# Designing a minibinder for a bacterial M1 aminopeptidase domain

The target is a bacterial peptidase M1 membrane alanine aminopeptidase domain-containing protein.

Target sequence: MGGLLNPYFSLIYGFATFMSAAYNEHRFGRKKYLENIKAFREVYEKVKAKGADKPLVFDGWSNPSQDDRNLVYFKGAYVLHLLREELGEEDFWKGIRYYSRQYFGKPVTTLDFQQAMEKATGQGLKEFFAKWIDY

Starting binder: MKSKEEKIAEAYQEFLRAYSEEDSSFEEKVMAALKLFILIAEFLGIDIPFIDIDDLKKKIKEFEKKQ

Co-folded model of the target and the binder:
């Protein structure tokens, strides 16, 4: 059944967490956004320091630990920030708009997200996704 | 009548509660995240396609049964 890869569960948490920082950026400025990103990174670094880091791929994700939840919320949001830096401001948001229009509310994989971002921006992301998401 | 900012603040509190509560369901966690994303995306002018909420809830429950 094609529904076993379910974007509602692994990607949406990081997206929502990241968007809260983007909202604060719009309301209160870049400094507030960076404070949020720093807090997300610090949660992720604690999980990593415990040896509990893992890829953001969904497989095996049916009963997440607290560390797993911290990864999909806060590592997820931090990685979206890194993607924003990788692509640049204009391309990042162009990609997010394209992805949201094409896929939001639908079953997707991390590959679908990667391909959407690449298509919208013309930038290759295979190494970025291999490093942060799929490894 | 609630402002867009007030709706986002409420959705953010629901999102944080769903994240932190051991007894919040998988559906509650997913729906809180989705609501927060949609409200902020709309505020920022990001076009979101129509989402059939009842259909989404059915898919979430089907996934939970397969877990």
């Amino acid at each position: 059944m094609g529904g076993l890869l379910n974007p509602y569960f692994s990607l949406i948490y990081g997206f929502a967490t990241f968007m809260s920082a983007a909202y604060n950026e719009h309301r209160f400025g870049r400094k507030k956004y960076l404070e949020n990103i720093k807090a997300f990174r610090e949660v992720y670094e604690k999980v990593k320091a415990k040896g509990a880091d893992k890829p953001l791929v969904f497989d095996g994700w049916s009963n997440p630990s607290q560390d797993d939840r911290n990864l999909v919320y806060f590592k997820g949001a931090y990685v979206l920030h890194l993607l924003r830096e990788e692509l640049g401001e204009e391309d990042f948001w162009k990609g997010i708009r394209y992805y949201s229009r094409q896929y939001f509310g639908k079953p997707v994989t991390t590959l679908d997200f990667q391909q959407a971002m690449e298509k919208a921006t013309g930038q290759g992301l295979k190494e970025f996704f291999a490093k942060w998401i799929d490894y | 009548m609630k402002s867009k900012e007030e709706k986002i603040a409420e959705a953010y509190q629901e999102f944080l509660r769903a994240y932190s509560e051991e007894d919040s369901s998988f559906e509650e966690k997913v729906m809180a995240a989705l609501k927060l994303f949609i409200l902020i995306a709309e505020f920022l002018g990001i076009d979101i396609p129509f989402i059939d909420i009842d259909d989404l809830k059915k898919k979430i429950k089907e996934f939970e049964k397969k877990q």

All structures and outcomes here are computed, with each effect inferred by comparing predicted interfaces rather than measured.

## Round 1

What happens when the starting binder, our first incumbent, takes p.Leu36Ile in helix 2 and p.Ile60Val in helix 3? Predicted binding is greatly reduced. Leu36 originally rests on target Ala16 and Ile60 on target Phe9, but the variant cannot be placed reliably. Isoleucine branches nearer the backbone than leucine, and valine is shorter than isoleucine, so either swap might loosen the fit.

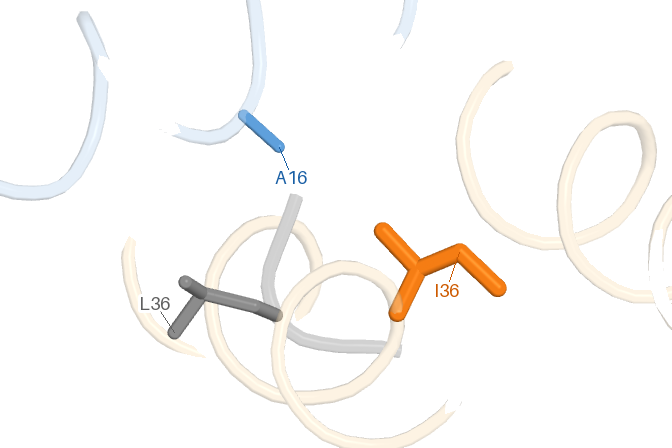
The swap p.Leu36Ile beside target Ala16, with the old side chain gray, the new one orange and target residues blue. These views use one predicted model apiece and draw its polar contacts as dashes; the discussion ignores those that don't recur across predictions.

## Round 2

How does p.Leu36Ala fare with the loop swap p.Pro49Met? Predicted binding is sharply reduced, and no dependable pose emerges. Alanine offers target Ala16 less surface, while losing the proline against target Phe104 may slacken the loop.

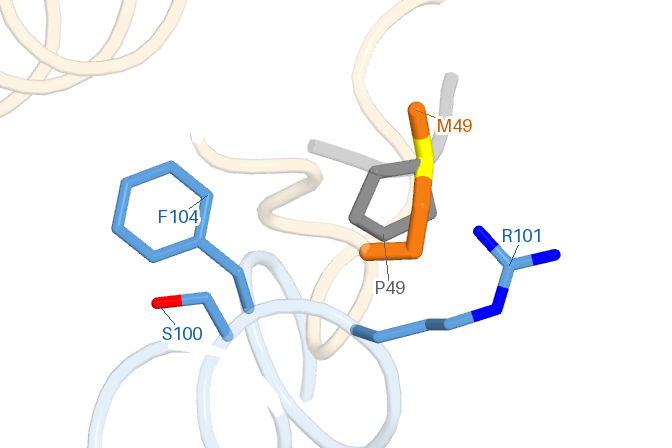
The swap p.Pro49Met, overlaid on the incumbent's pose, near target Ser100, Arg101 and Phe104.

## Round 3

What comes of p.Ala33Tyr, p.Leu34Tyr, p.Ala41Phe and p.Pro49Tyr together? Predicted binding is heavily reduced, leaving the pose uncertain. In the incumbent, Ala33 sits against target Ile12 and Tyr13, Leu34 meets Ile12 and Phe104, and Ala41 grazes Met19. The new rings probably crowd this face of helix 2.

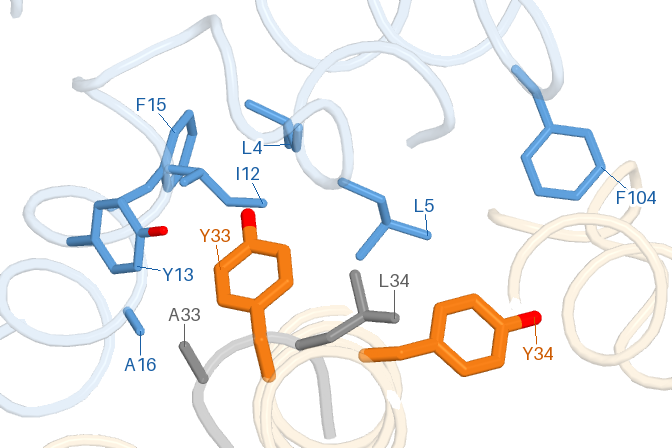
The swaps p.Ala33Tyr and p.Leu34Tyr among target Ile12, Tyr13 and Phe104.

## Round 4

What about p.Glu5Arg, p.Ile8Ser and p.Phe15Leu in helix 1, plus p.Leu34Asn? Predicted binding is greatly reduced, with no trustworthy placement. Arginine puts a like charge where Glu5 met target Arg27. The other swaps withdraw nonpolar surface, including Ile8's against target Tyr23 and the Phe15 ring against target Ala16, Thr17 and Tyr73. Any of these could matter.

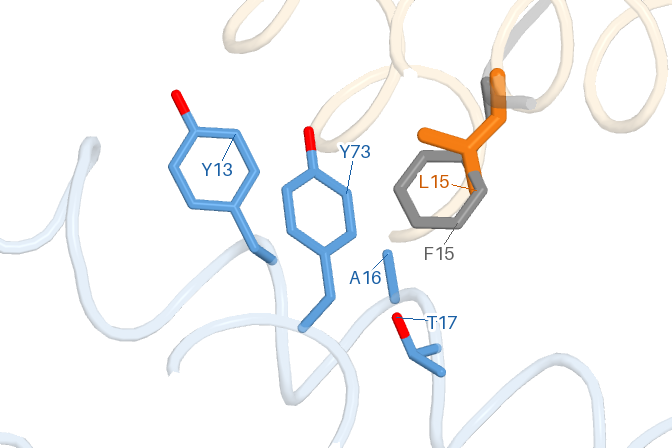
The swap p.Phe15Leu, overlaid on the incumbent's pose, near target Ala16, Thr17 and Tyr73.

## Round 5

Where do p.Phe37Leu in helix 2 and p.Ile48Phe in the following loop lead? To greatly reduced predicted binding. Phe37 spans target Ile12, Phe15, Met19 and Phe104, whereas leucine gains Ala16 but misses Ile12 and Phe104. Binder residue 48 shifts from target Phe104 to Ser100, and binder Ile38 leaves Phe104 too. Thinner coverage of this hydrophobic patch is a plausible cause.

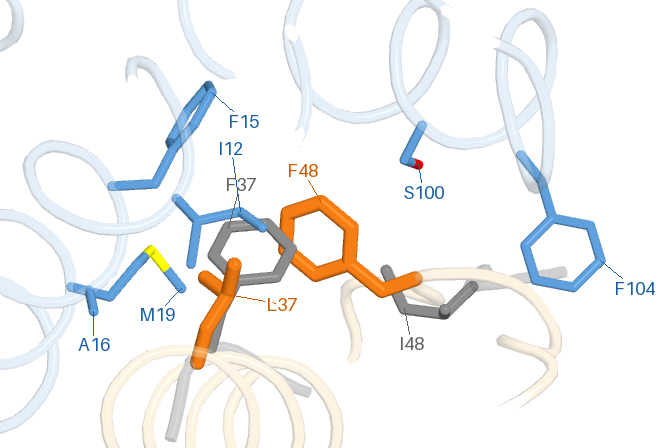
The swaps p.Phe37Leu and p.Ile48Phe among target Ile12, Phe15, Met19, Ser100 and Phe104.

## Round 6

How does the binder respond to p.Tyr19Phe, p.Leu34Arg, p.Ile46Lys and p.Gln67Met? Predicted binding is steeply reduced, and the pose is unresolved. Phenylalanine lacks the hydroxyl with which Tyr19, in helix 1, hydrogen-bonds to target Gln66 and Asn70. Charges also replace nonpolar Leu34 and Ile46, the latter beside target Trp93 and Arg97, where lysine may be repelled. Binder Gln67 had touched target Ser62.

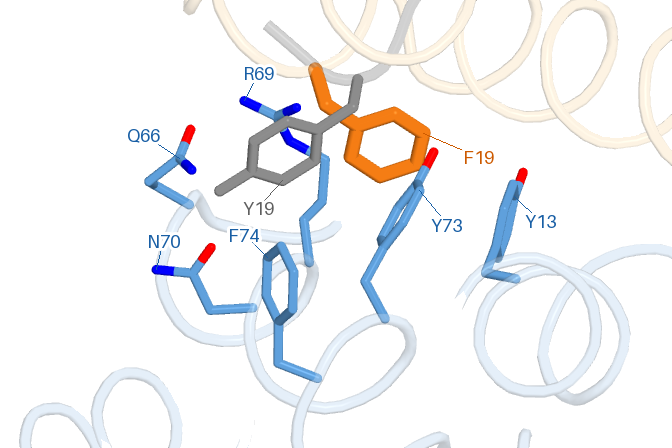
The swap p.Tyr19Phe, overlaid on the incumbent's pose, near target Gln66, Asn70 and Tyr73.

## Round 7

What do p.Ile8Phe and p.Phe37Trp bring? A large reduction in predicted binding. Binder Phe8 keeps target Tyr23 and adds Ser20, but Trp37 retains only Phe104 from the hydrophobic patch. Its double ring may be too large to sit where phenylalanine did.

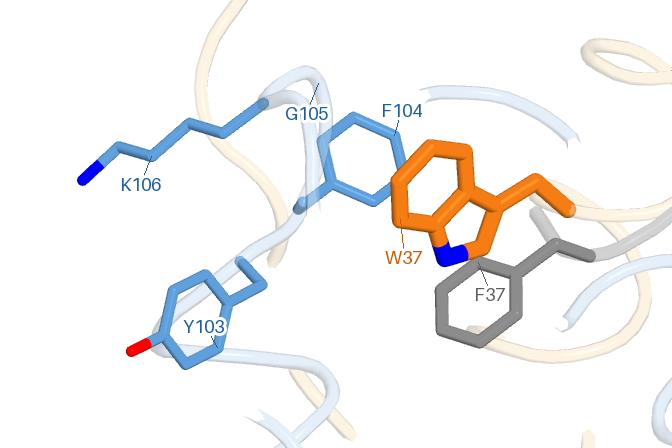
The swap p.Phe37Trp near target Tyr103, Phe104 and Gly105, with the incumbent overlaid on the variant's pose.

## Round 8

What if p.Tyr19Phe is paired with the loop swap p.Ile51Val? Predicted binding is again greatly reduced, without a reliable pose. Both variants lacking the Tyr19 hydroxyl fare this way, suggesting that its hydrogen bonds matter. Still, valine also shortens a side chain touching target Phe104, so the cause is not isolated.

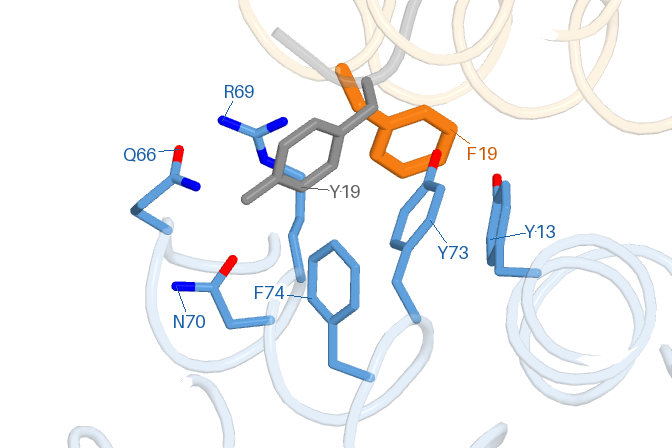
The swap p.Tyr19Phe, overlaid on the incumbent's pose, beside target Gln66, Arg69 and Asn70.

## Round 9

How do p.Lys29Arg and p.Phe43Tyr in helix 2 combine with p.Ile48Tyr and p.Pro49Gly? Predicted binding is improved, and this variant becomes the incumbent. Arg29 keeps target Tyr13 and now lies against Arg69, as flat guanidinium groups can despite their like charge. Binder Glu22 gains a salt bridge to that same target arginine.

Tyr43 preserves the contacts with target Tyr23 and His26. Tyr48 moves from target Phe104 to Ser100, and Gly49 only skims the surface. Closer engagement of target Arg69 may explain the gain, though no single swap can be credited.

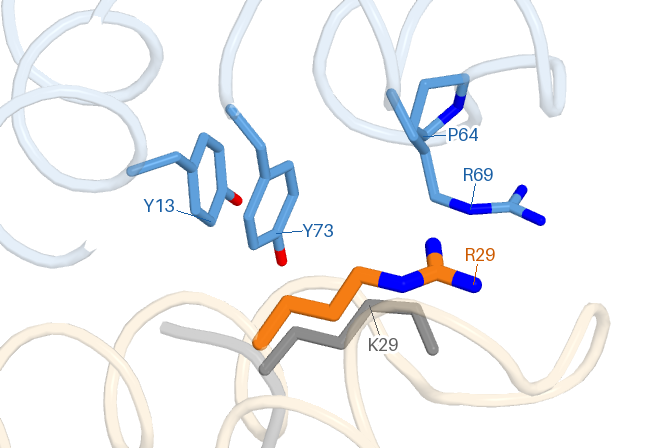
The swap p.Lys29Arg near target Tyr13, Pro64 and Arg69.

## Round 10

What follows from p.Tyr12Gln in helix 1 and p.Phe63Ile in helix 3? Predicted binding is essentially unchanged, so the incumbent stays. Tyr12's packing on target Ser20 gives way to hydrogen bonds with Ser20 and Asn24. Ile63 keeps target Phe9 and trades Ser62 for Leu5. Some helix 2 contacts disappear, perhaps offsetting the gains.

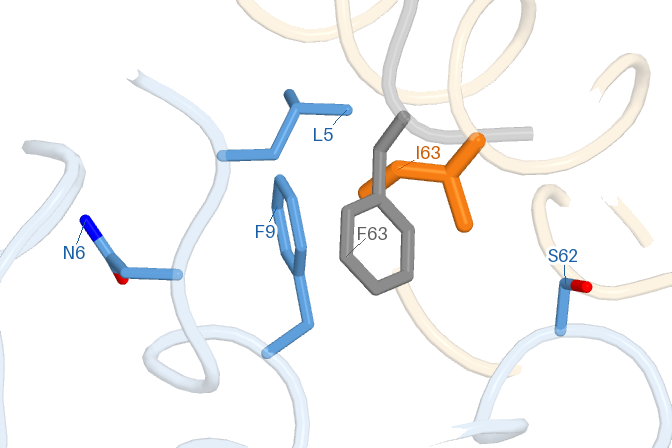
The swap p.Phe63Ile near target Leu5, Phe9 and Ser62.

## Round 11

What is the effect of p.Ala33Asp, p.Leu34Phe, p.Phe37Met and p.Asp47Tyr? Predicted binding is drastically reduced, and the binder's position becomes uncertain. Aspartate brings a charge toward target Ile12, the swaps at 34 and 37 reshape the hydrophobic face, and removing loop residue Asp47 forfeits its salt bridge to target Arg101. Each is a possible cost.

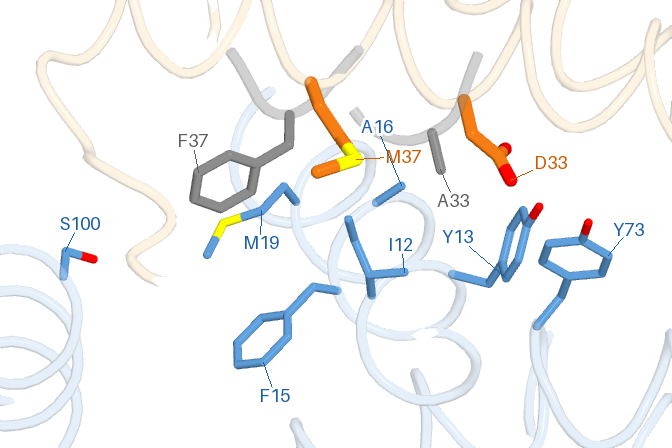
The swaps p.Phe37Met and p.Ala33Asp among target Ile12, Tyr13, Phe15 and Met19.

## Round 12

And p.Val30Thr, p.Phe37Ile, p.Ile51Phe and p.Leu56Gln? These leave predicted binding about unchanged and are not kept. Ile37 loses target Met19 but holds Phe15 and Phe104, adding Ile12 and Ala16. Phe51 stays on target Phe104.

In helix 2, Thr30 hydrogen-bonds to target Tyr13, which valine only leaned on. In helix 3, Gln56 leaves target Tyr8 to bond with the Gly105 backbone. These polar gains may balance losses such as binder Glu22's salt bridge.

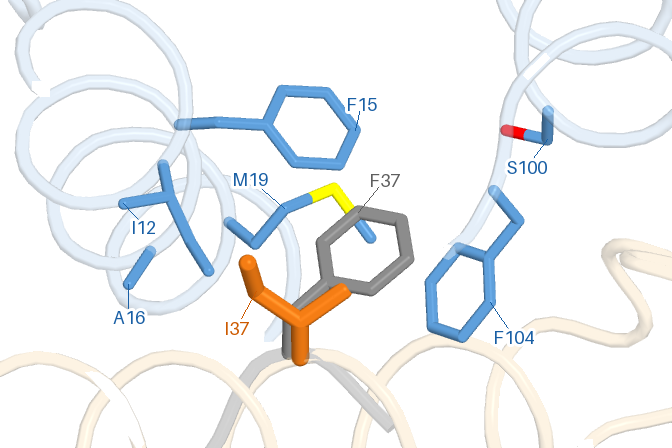
The swap p.Phe37Ile among target Ile12, Phe15, Met19 and Phe104.

## Round 13

What do p.Tyr48Leu and p.Ile60Val do? They give improved predicted binding and a new incumbent. Leu48 keeps target Ser100 and also reaches Phe104, a natural partner for an aliphatic side chain. Val60 still touches target Phe9, which hints that p.Leu36Ile was the trouble in round 1, although the background differs.

Binder Ala18, Glu21 and Glu22 now hydrogen-bond to target Arg69 through their backbone, replacing the salt bridge. This too may contribute.

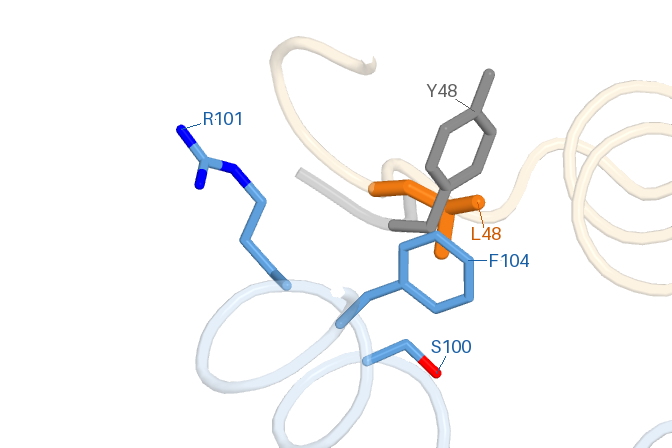
The swap p.Tyr48Leu near target Ser100, Arg101 and Phe104.

## Round 14

How does p.Phe37Ile do alongside p.Arg29Asn? Predicted binding is reduced. Asn29 keeps target Tyr13 but loses Pro64, and binder Glu22 and Ser24 lose hydrogen bonds to target Arg69. Ile37 now touches only target Phe15 and Ala16. It covered more in round 12, so its fit seems to depend on the surrounding residues.

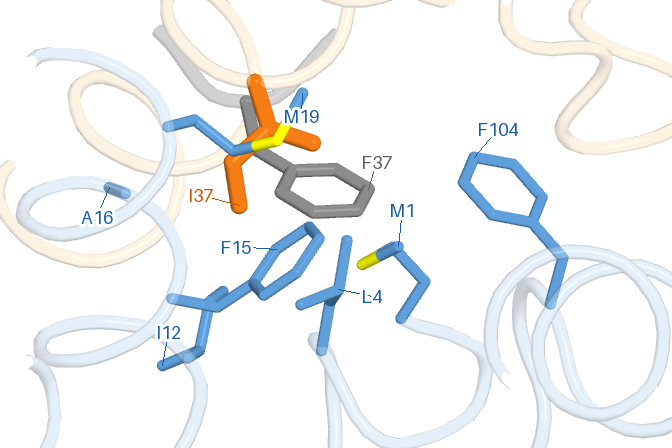
The swap p.Phe37Ile near target Phe15, Ala16, Met19 and Phe104.

## Round 15

What results from p.Tyr12Trp, p.Phe37Tyr, p.Asp47Phe and p.Ile51Val? Predicted binding is greatly reduced. Trp12 extends from target Ser20 to Tyr23 and Asn24, Tyr37 trades target Phe104 for a hydrogen bond to Ser100, and Val51 remains on Phe104. Phe47 cannot form the salt bridge to target Arg101, and backbone bonds to target Arg69 vanish. These polar losses may outweigh the added packing.

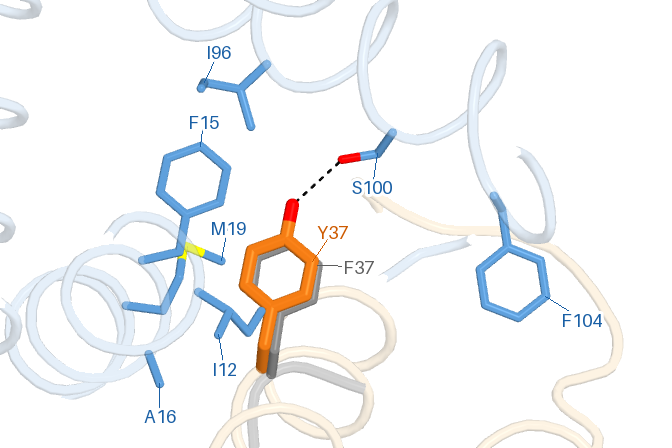
The swap p.Phe37Tyr among target Ile12, Phe15, Met19, Ser100 and Phe104.

## Round 16

What about p.Ile8Tyr, p.Ala18Tyr, p.Arg29Ile and p.Val30Gly? Predicted binding is severely reduced, with no credible pose. Glycine removes Val30's packing on target Phe9 and Tyr13 and may weaken helix 2, while isoleucine lacks Arg29's reach. The tyrosines may crowd target Tyr23 and Arg69.

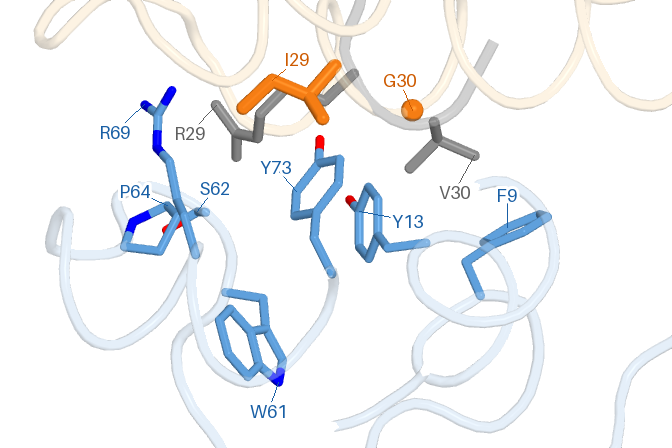
The swaps p.Arg29Ile and p.Val30Gly, overlaid on the incumbent's pose, near target Phe9, Tyr13 and Pro64.

## Round 17

How do p.Tyr12Leu and p.Ala41Tyr turn out? Predicted binding is greatly reduced, and the placement is unreliable. Leucine changes the contact with target Ser20 and cannot hydrogen-bond there as glutamine did. Tyr41 adds bulk where alanine just brushes target Met19. Round 3 also put a ring here, so crowding is a reasonable but unproven explanation.

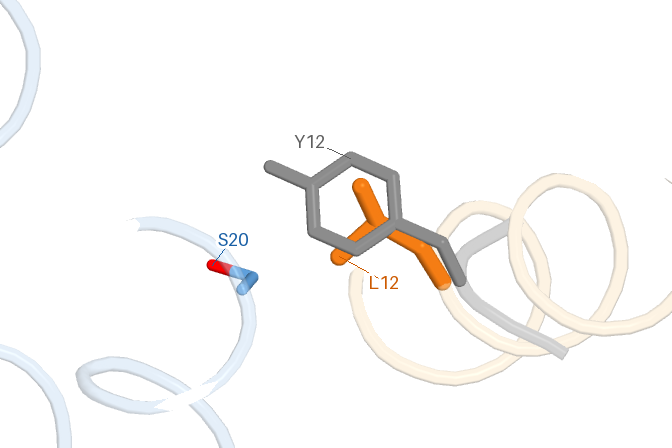
The swap p.Tyr12Leu, overlaid on the incumbent's pose, beside target Ser20.

## What the predictions favor

The best design comes from round 13. It has a confidently modelled interface and improved predicted binding over the start, carrying p.Lys29Arg, p.Phe43Tyr, p.Ile48Leu, p.Pro49Gly and p.Ile60Val.

Final binder: MKSKEEKIAEAYQEFLRAYSEEDSSFEERVMAALKLFILIAEYLGIDLGFIDIDDLKKKVKEFEKKQ

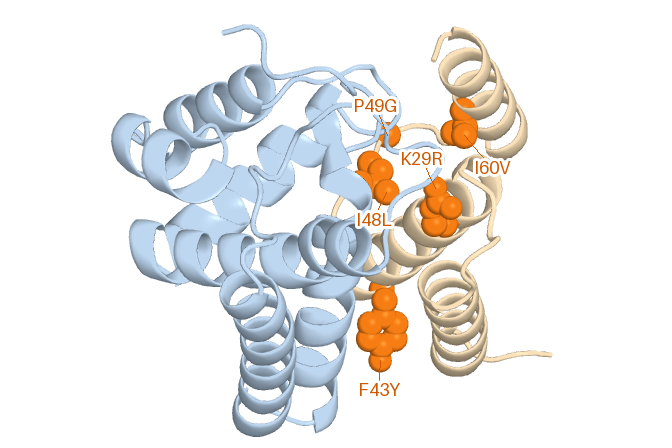
The whole final complex, with the target pale blue, the binder pale orange and side chains that differ from the start as orange spheres.

Every round combines swaps, so single-position preferences remain inferences. The predictions favor nonpolar coverage of target Ile12, Phe15, Met19 and Phe104, with binder Phe37 at the center and Leu34, Leu48 and Ile51 around it. A ring at binder position 43 suits target Tyr23 and His26, and valine at 60 suffices against target Phe9.

Around this core, they favor binder Tyr19 bonding to target Gln66 and Asn70, Asp47 pairing with target Arg101, and Arg29 against target Tyr13. The binder backbone at 18, 19, 21 and 22 should stay available to target Arg69.

They argue against enlarging binder Ala33 or Ala41, replacing Leu34 or Leu36, putting a larger ring at 37, or giving up the Tyr19 hydroxyl or the Asp47 charge.